User: The target is a bacterial HMA domain-containing protein.

Target sequence: MTDITLTVTGMSCGGCVNSVQNVLKALPGVQTVEVTLSPGQARVSYDDSRVDRAALVAAIVGAGFGVSD

Starting nanobody, numbered sequentially along the chain: DVQLVESGGGLVQPGGSLRLSCAASGFTSSINQMSWFRQAPGKEREFIGAIIIRVGYTYYAVSEKGRFTISRDNSKNTLYLQMNSLRPEDTAVYYCAAFVLDLSSPDGGGYDYWGQGTLVTVSS

In silico complex, binder last:
Amino acid sequence: MTDITLTVTGMSCGGCVNSVQNVLKALPGVQTVEVTLSPGQARVSYDDSRVDRAALVAAIVGAGFGVSD
Amino acid sequence: DVQLVESGGGLVQPGGSLRLSCAASGFTSSINQMSWFRQAPGKEREFIGAIIIRVGYTYYAVSEKGRFTISRDNSKNTLYLQMNSLRPEDTAVYYCAAFVLDLSSPDGGGYDYWGQGTLVTVSS
């Protein structure tokens, strides 16, 4: 299992937090997702044989949010 | 609602190729990603690969890398799975799935839709 913390931009409310959680949990191989608003972060535990960092980033961007480093 | 219909399954010889289609209809503008899965007799459903629609990013289970390719026809809301170098162990029912994200929903909106499946049999 692999753990990562991504900085997520563009979230302004609890519904946005839930949407980011939902889009990340929808990726096969994602085990746990914790999304916070202040600071805007997603902490993800996942199976790197099924999903990679680029897919996690793409899922967040695909939902209309940003990812920064 | 989103409806998904798979097609293109059938009998193919080992070493052959087959292209599956998944036609999406209904409220397709809310689809966040589309995926291919398969389930062989007596086995759990297995993820093959997916495309993140808005970004156009495709990703695959590591075990399927190199033989299967996902593509999409934007004008037809159709997802394809190109399968090459087929082996008898690829025999399974292949399913299309869509994840719909409704950003206007207070609970964050997230809905899964599944097709009925299309059977692929690889046998000489």

Model: All structures and effects on binding here are model predictions, with nothing measured in an assay.

User: What happens in the first trial, with lysine in place of the binder's Leu103 and asparagine in place of Gly108?

Model: Predicted binding is about the same, so the starting design remains the running best. In CDR3, Leu103 rests against target Phe65, whereas lysine finds no steady partner. Gly108's backbone hydrogen bonds to target Ser19 and Asn22 give way to a faint contact with Asn22. A new bond from binder Asn32 to the target backbone may partly compensate.

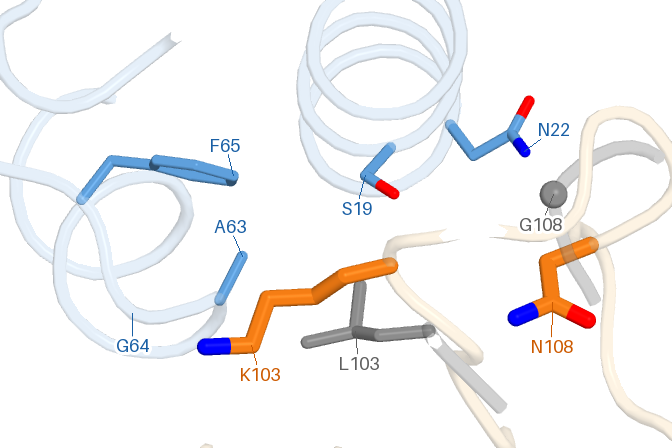
Lysine in place of Leu103 and asparagine in place of Gly108, with the old binder overlaid on the new pose: old side chains gray, new ones orange, and target residues, including Ser19, Asn22 and Phe65, blue. Each close-up shows one of several predicted models, with close polar atoms joined by dashes; the description keeps to bonds found in a majority of the models.

User: What about leucine in place of the binder's Tyr57 and phenylalanine in place of Tyr59?

Model: Predicted affinity falls sharply, and both edits are dropped. These CDR2 tyrosines cover target Leu27, Ala54, Ala55 and Ala58. Small alanines leave room for a broad ring, which leucine may replace poorly, but the variant cannot be placed reliably and neither edit is isolated.

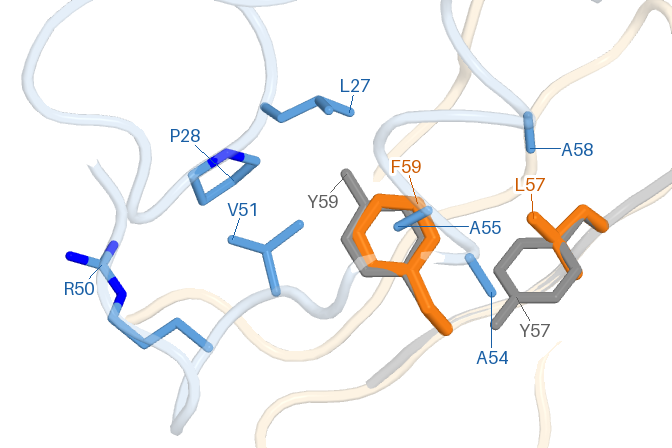
Leucine in place of Tyr57 and phenylalanine in place of Tyr59, overlaid on the earlier pose near target Leu27, Ala54, Ala55 and Ala58.

User: And phenylalanine in place of the binder's Arg54?

Model: Predicted binding hardly changes, so arginine stays. Both residues lie against target Gly62, suggesting that this CDR2 contact does not need a positive charge.

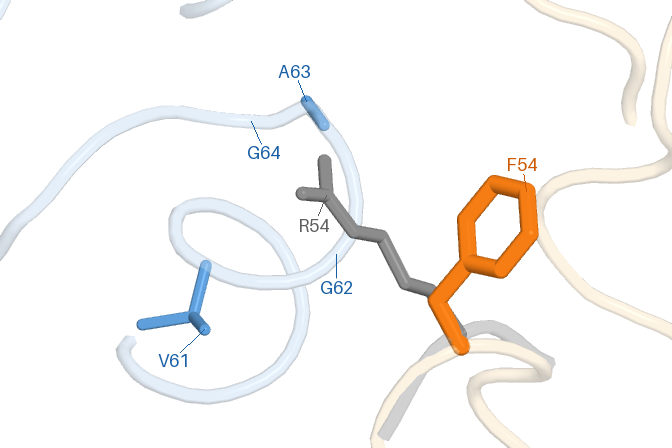
Phenylalanine in place of Arg54, near target Val61 and Gly62.

User: How does the binder fare with valine in place of Asn32 and arginine in place of Leu103?

Model: It is predicted to bind about as well, and the running best stands. Arginine keeps the contact with target Phe65 and adds a hydrogen bond to the backbone of target Ala63. In CDR1, valine only grazes the target, as asparagine does.

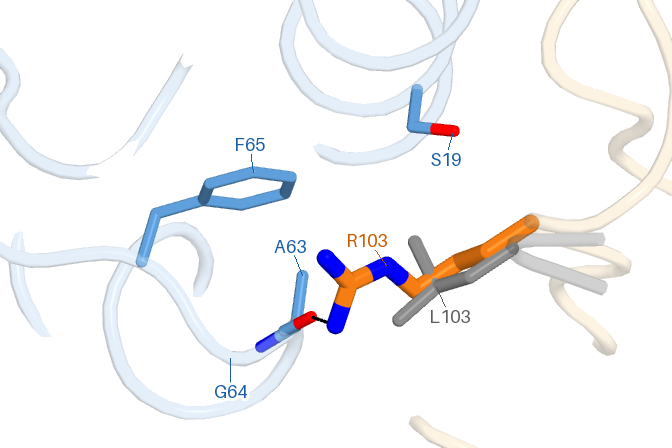
Arginine in place of Leu103, near target Ala63 and Phe65.

User: What comes of methionine in place of the binder's Tyr59 and serine in place of Gly110?

Model: Predicted affinity stays roughly level, and neither edit is kept. Flexible methionine preserves tyrosine's contacts with target Leu27 and Ala55 and also reaches Pro28. Serine hydrogen-bonds to target Asn22, which glycine only brushes. A backbone bond between binder Val62 and target Ser49 disappears, perhaps offsetting these gains.

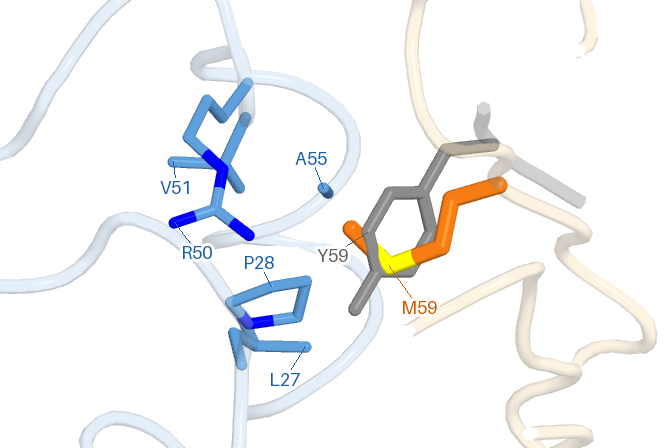
Methionine in place of Tyr59, near target Leu27, Pro28 and Ala55.

User: Suppose the binder has arginine in place of Leu103 and tyrosine in place of Asp112?

Model: Predicted binding is stronger, and both edits enter the running best. Arginine again holds target Phe65 and bonds to the Ala63 backbone. Where Asp112 has no lasting contact, tyrosine lies against target Ala26 and hydrogen-bonds to its backbone. Since arginine brings no net gain alongside Val32, tyrosine may be the larger contributor, though no trial tests it alone.

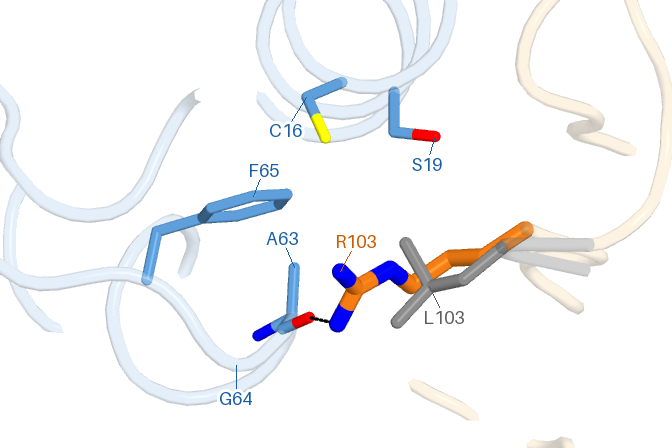
Arginine in place of Leu103, with target Ser19, Ala63 and Phe65.

User: What does proline in place of the binder's Asn32 do?

Model: The variant is predicted to bind worse and is set aside. Asparagine lightly touches target Val23, Ala59, Gly62 and Ala63, while proline brushes only Val23. The binder's framework also loses contacts with target Pro28, Ser49 and Arg50. Proline restricts the backbone and lacks an amide hydrogen, so it may distort CDR1.

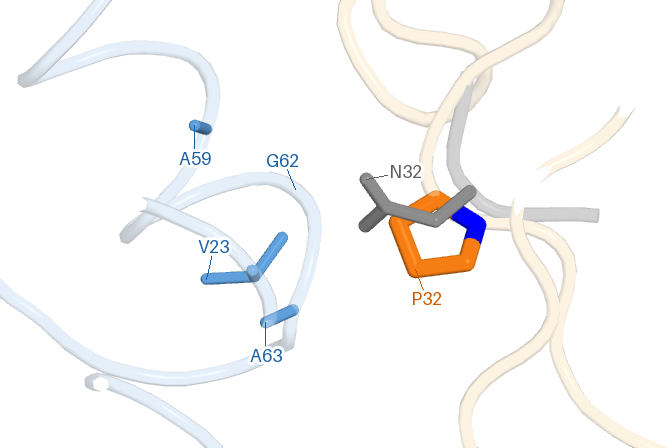
Proline in place of Asn32, near target Val23, Ala59, Gly62 and Ala63.

User: And tryptophan in place of the binder's Tyr57, with threonine in place of Gly108?

Model: Predicted affinity falls, so neither carries forward. In the running best, Tyr57 hydrogen-bonds to target Asp52 and covers the alanine patch. The pose now shifts, leaving tryptophan just skimming target Val61. Threonine loses glycine's backbone bond to target Ser19 and only grazes Asn18. Extra bulk at either site could be responsible.

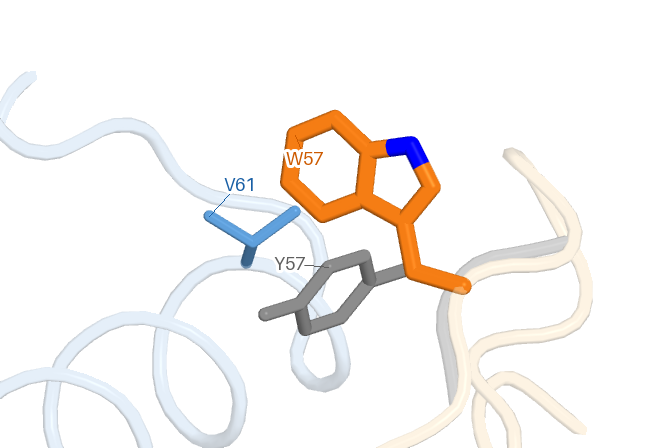
Tryptophan in place of Tyr57, near target Val61, with the old binder overlaid on the new pose.

User: How about arginine in place of the binder's Ser30 and glutamate in place of Gly109?

Model: There is little change in predicted binding, and the running best stays. Neither serine nor arginine engages the target steadily. Glutamate gives up Gly109's backbone bond to target Asn22, but binder Asp107 and Gly108 gain bonds to target Asn18 and Asn22, so this loop seems able to trade partners.

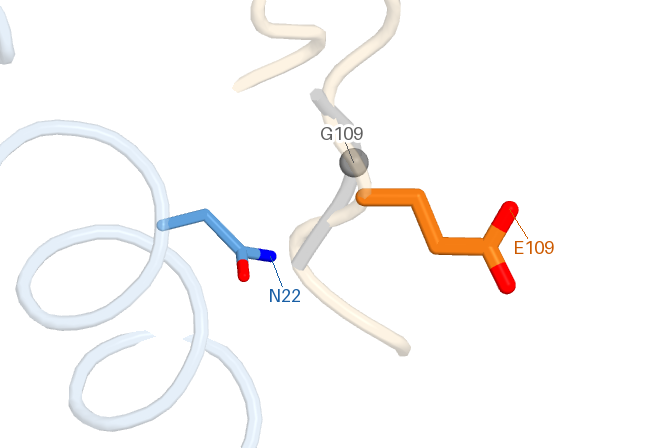
Glutamate in place of Gly109, beside target Asn22.

User: What follows from phenylalanine in place of the binder's Gln33?

Model: Predicted affinity rises, and Phe33 joins the running best. Glutamine makes only glancing contact with target Ala26, Leu27 and Pro28, whereas the ring settles against Ala26 and Leu27. This lone CDR1 edit earns the credit, probably because a hydrophobic ring suits that nonpolar surface better than a polar amide.

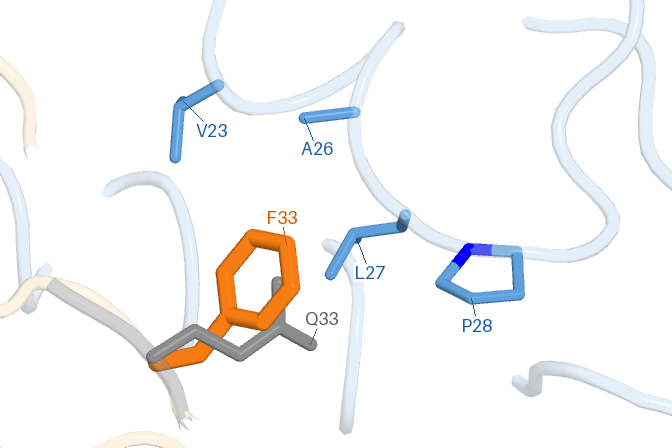
Phenylalanine in place of Gln33, near target Val23, Ala26 and Leu27.

User: What about methionine in place of the binder's Arg54 and isoleucine in place of Phe99?

Model: Predicted binding is much weaker, and the pair is discarded. Methionine keeps arginine's contact with target Gly62. Phe99 spans target Asn22, Val23 and Ala26, but the smaller, branched isoleucine reaches only Ala26. Losing that ring is the likelier cause, given that position 54 tolerates phenylalanine, although this trial does not separate the edits.

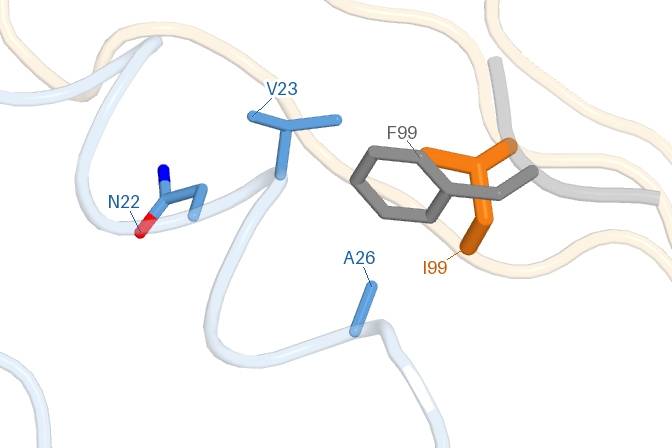
Isoleucine in place of Phe99, near target Asn22, Val23 and Ala26.

User: And tryptophan in place of both Asn32 and Tyr59 in the binder?

Model: This design is predicted to bind worse and is not kept. Both tryptophans extend their reach: Trp32 adds target Gly62 and Ala63, while Trp59 adds target Leu27 and a bond to the Arg50 backbone. However, binder Phe99 loses target Asn22 and Val23, and binder Leu101 loses target Ala63. The large rings may gain their contacts at the expense of CDR3.

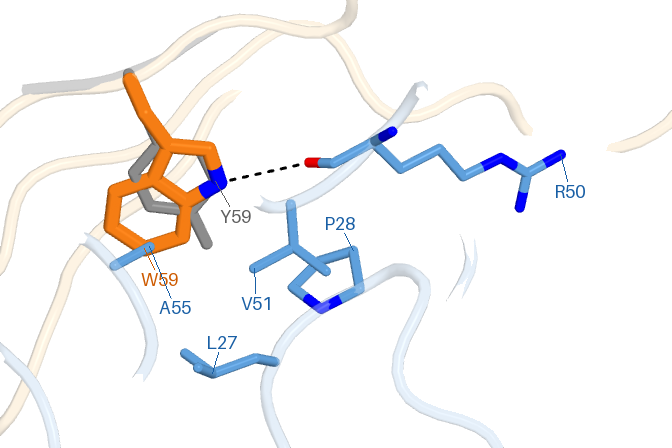
Tryptophan in place of Tyr59, near target Leu27, Arg50, Val51 and Ala55.

User: What happens with aspartate in place of the binder's Asn32 and phenylalanine in place of Tyr59?

Model: Predicted binding is stronger, making this the running best. Phenylalanine retains tyrosine's contacts with target Val51 and Ala55, so the hydroxyl appears dispensable. Aspartate touches target Val23 more lightly than asparagine does, while binder Leu101 gains contact with it and CDR3 rearranges its backbone bonds. These contacts do not clearly explain the gain or assign it to either edit.

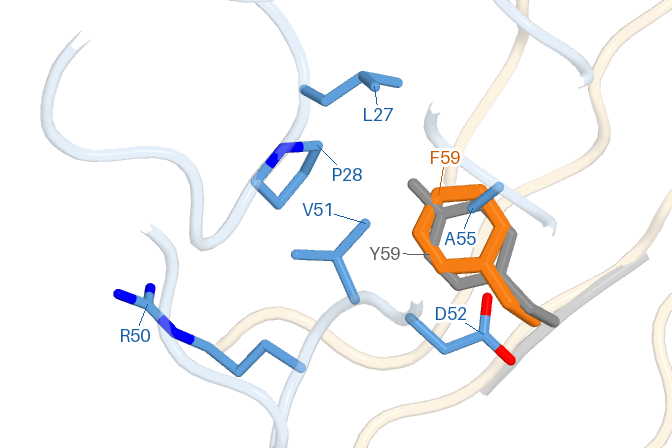
Phenylalanine in place of Tyr59, near target Val51 and Ala55.

User: How does the binder do with glutamate in place of Val55 and proline in place of Asp107?

Model: It is predicted to bind far worse, so both edits are rejected. In the running best, Val55 meets target Ala58 and Val61, and Asp107's backbone bonds to target Asn18. A charge on that nonpolar patch or a stiffened CDR3 could hurt, but the variant has no dependable pose to confirm either idea.

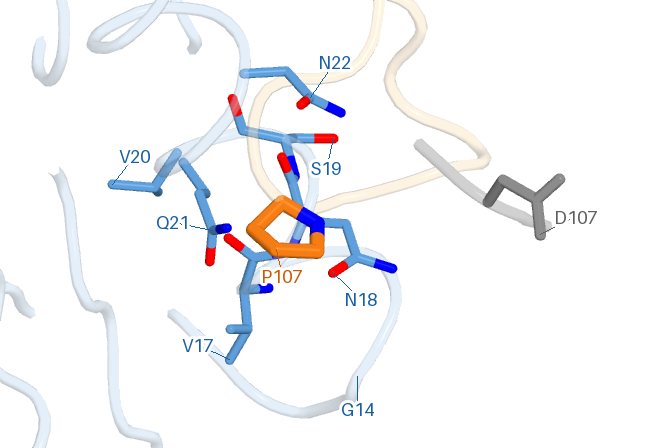
Proline in place of Asp107, overlaid on the earlier pose near target Asn18, Ser19 and Asn22.

User: And leucine in place of the binder's Tyr57, with glutamate in place of Phe99?

Model: Predicted affinity falls steeply, leaving the running best unchanged. The edits remove one ring from target Asp52 and the alanine patch, and another from target Asn22, Val23 and Ala26. The variant's placement is too uncertain to describe new contacts, but the result fits the other losses involving these rings.

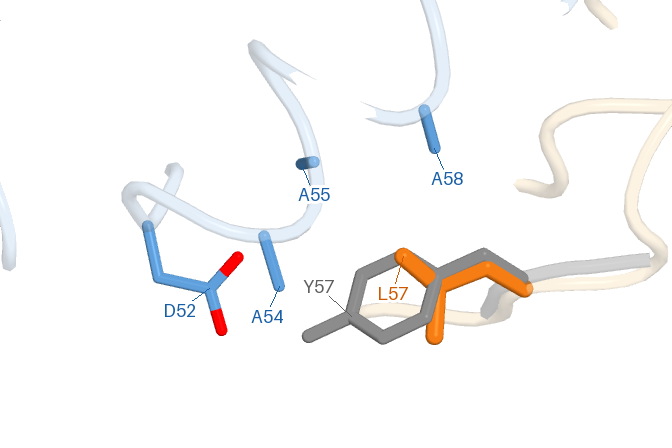
Leucine in place of Tyr57, overlaid on the earlier pose near target Asp52, Ala54, Ala55 and Ala58.

User: What about serine in place of the binder's Asp107?

Model: Predicted binding is essentially unchanged, and aspartate stays. Both residues bond to target Asn18 through their own backbone, which probably explains why the swap matters little.

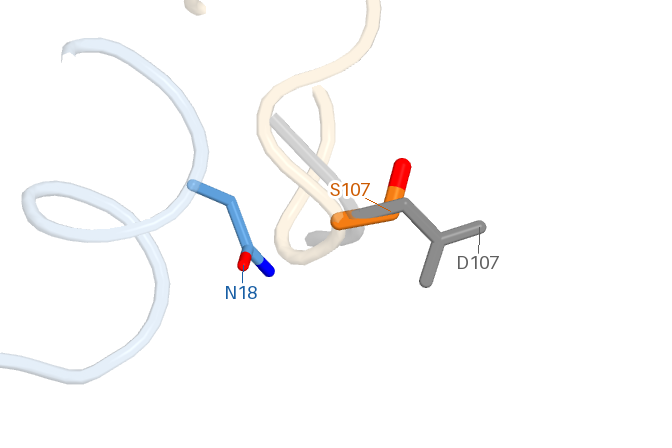
Serine in place of Asp107, beside target Asn18.

User: Which design is best overall?

Model: It carries Asp32, Phe33, Phe59, Arg103 and Tyr112, and is predicted to bind far better than the start, with a confidently modelled interface.

Final sequence: DVQLVESGGGLVQPGGSLRLSCAASGFTSSIDFMSWFRQAPGKEREFIGAIIIRVGYTFYAVSEKGRFTISRDNSKNTLYLQMNSLRPEDTAVYYCAAFVLDRSSPDGGGYYYWGQGTLVTVSS

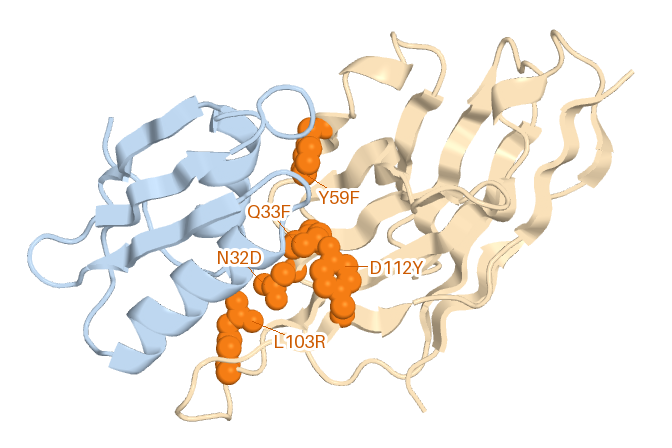
The whole final complex, with the target pale blue, the binder pale orange and side chains that differ from the start as orange spheres.

User: What does this target want from a binder?

Model: The predictions favor aromatic rings over its largely nonpolar helix faces. Binder Phe33, Phe99 and Tyr112 gather around target Ala26, with Phe33 the one gain shown in isolation. On the other helix, binder Tyr57 covers target Ala54, Ala55 and Ala58 and bonds to nearby Asp52, supported by the binder's hydrophobic Ile52, Val55 and Phe59.

Around this core, framework Phe37 and Phe47 meet target Pro28, binder Leu101 meets target Val23, and binder Arg103 bonds to the target's Ala63 backbone. Binder positions 62, 107 and 108 supply backbone hydrogen bonds, and 107 accepts aspartate or serine.

The predictions disfavor proline at binder position 32. With less certainty, because the edits come in pairs, they also argue against replacing Tyr57 or Phe99, putting tryptophan at both 32 and 59, or combining glutamate at 55 with proline at 107.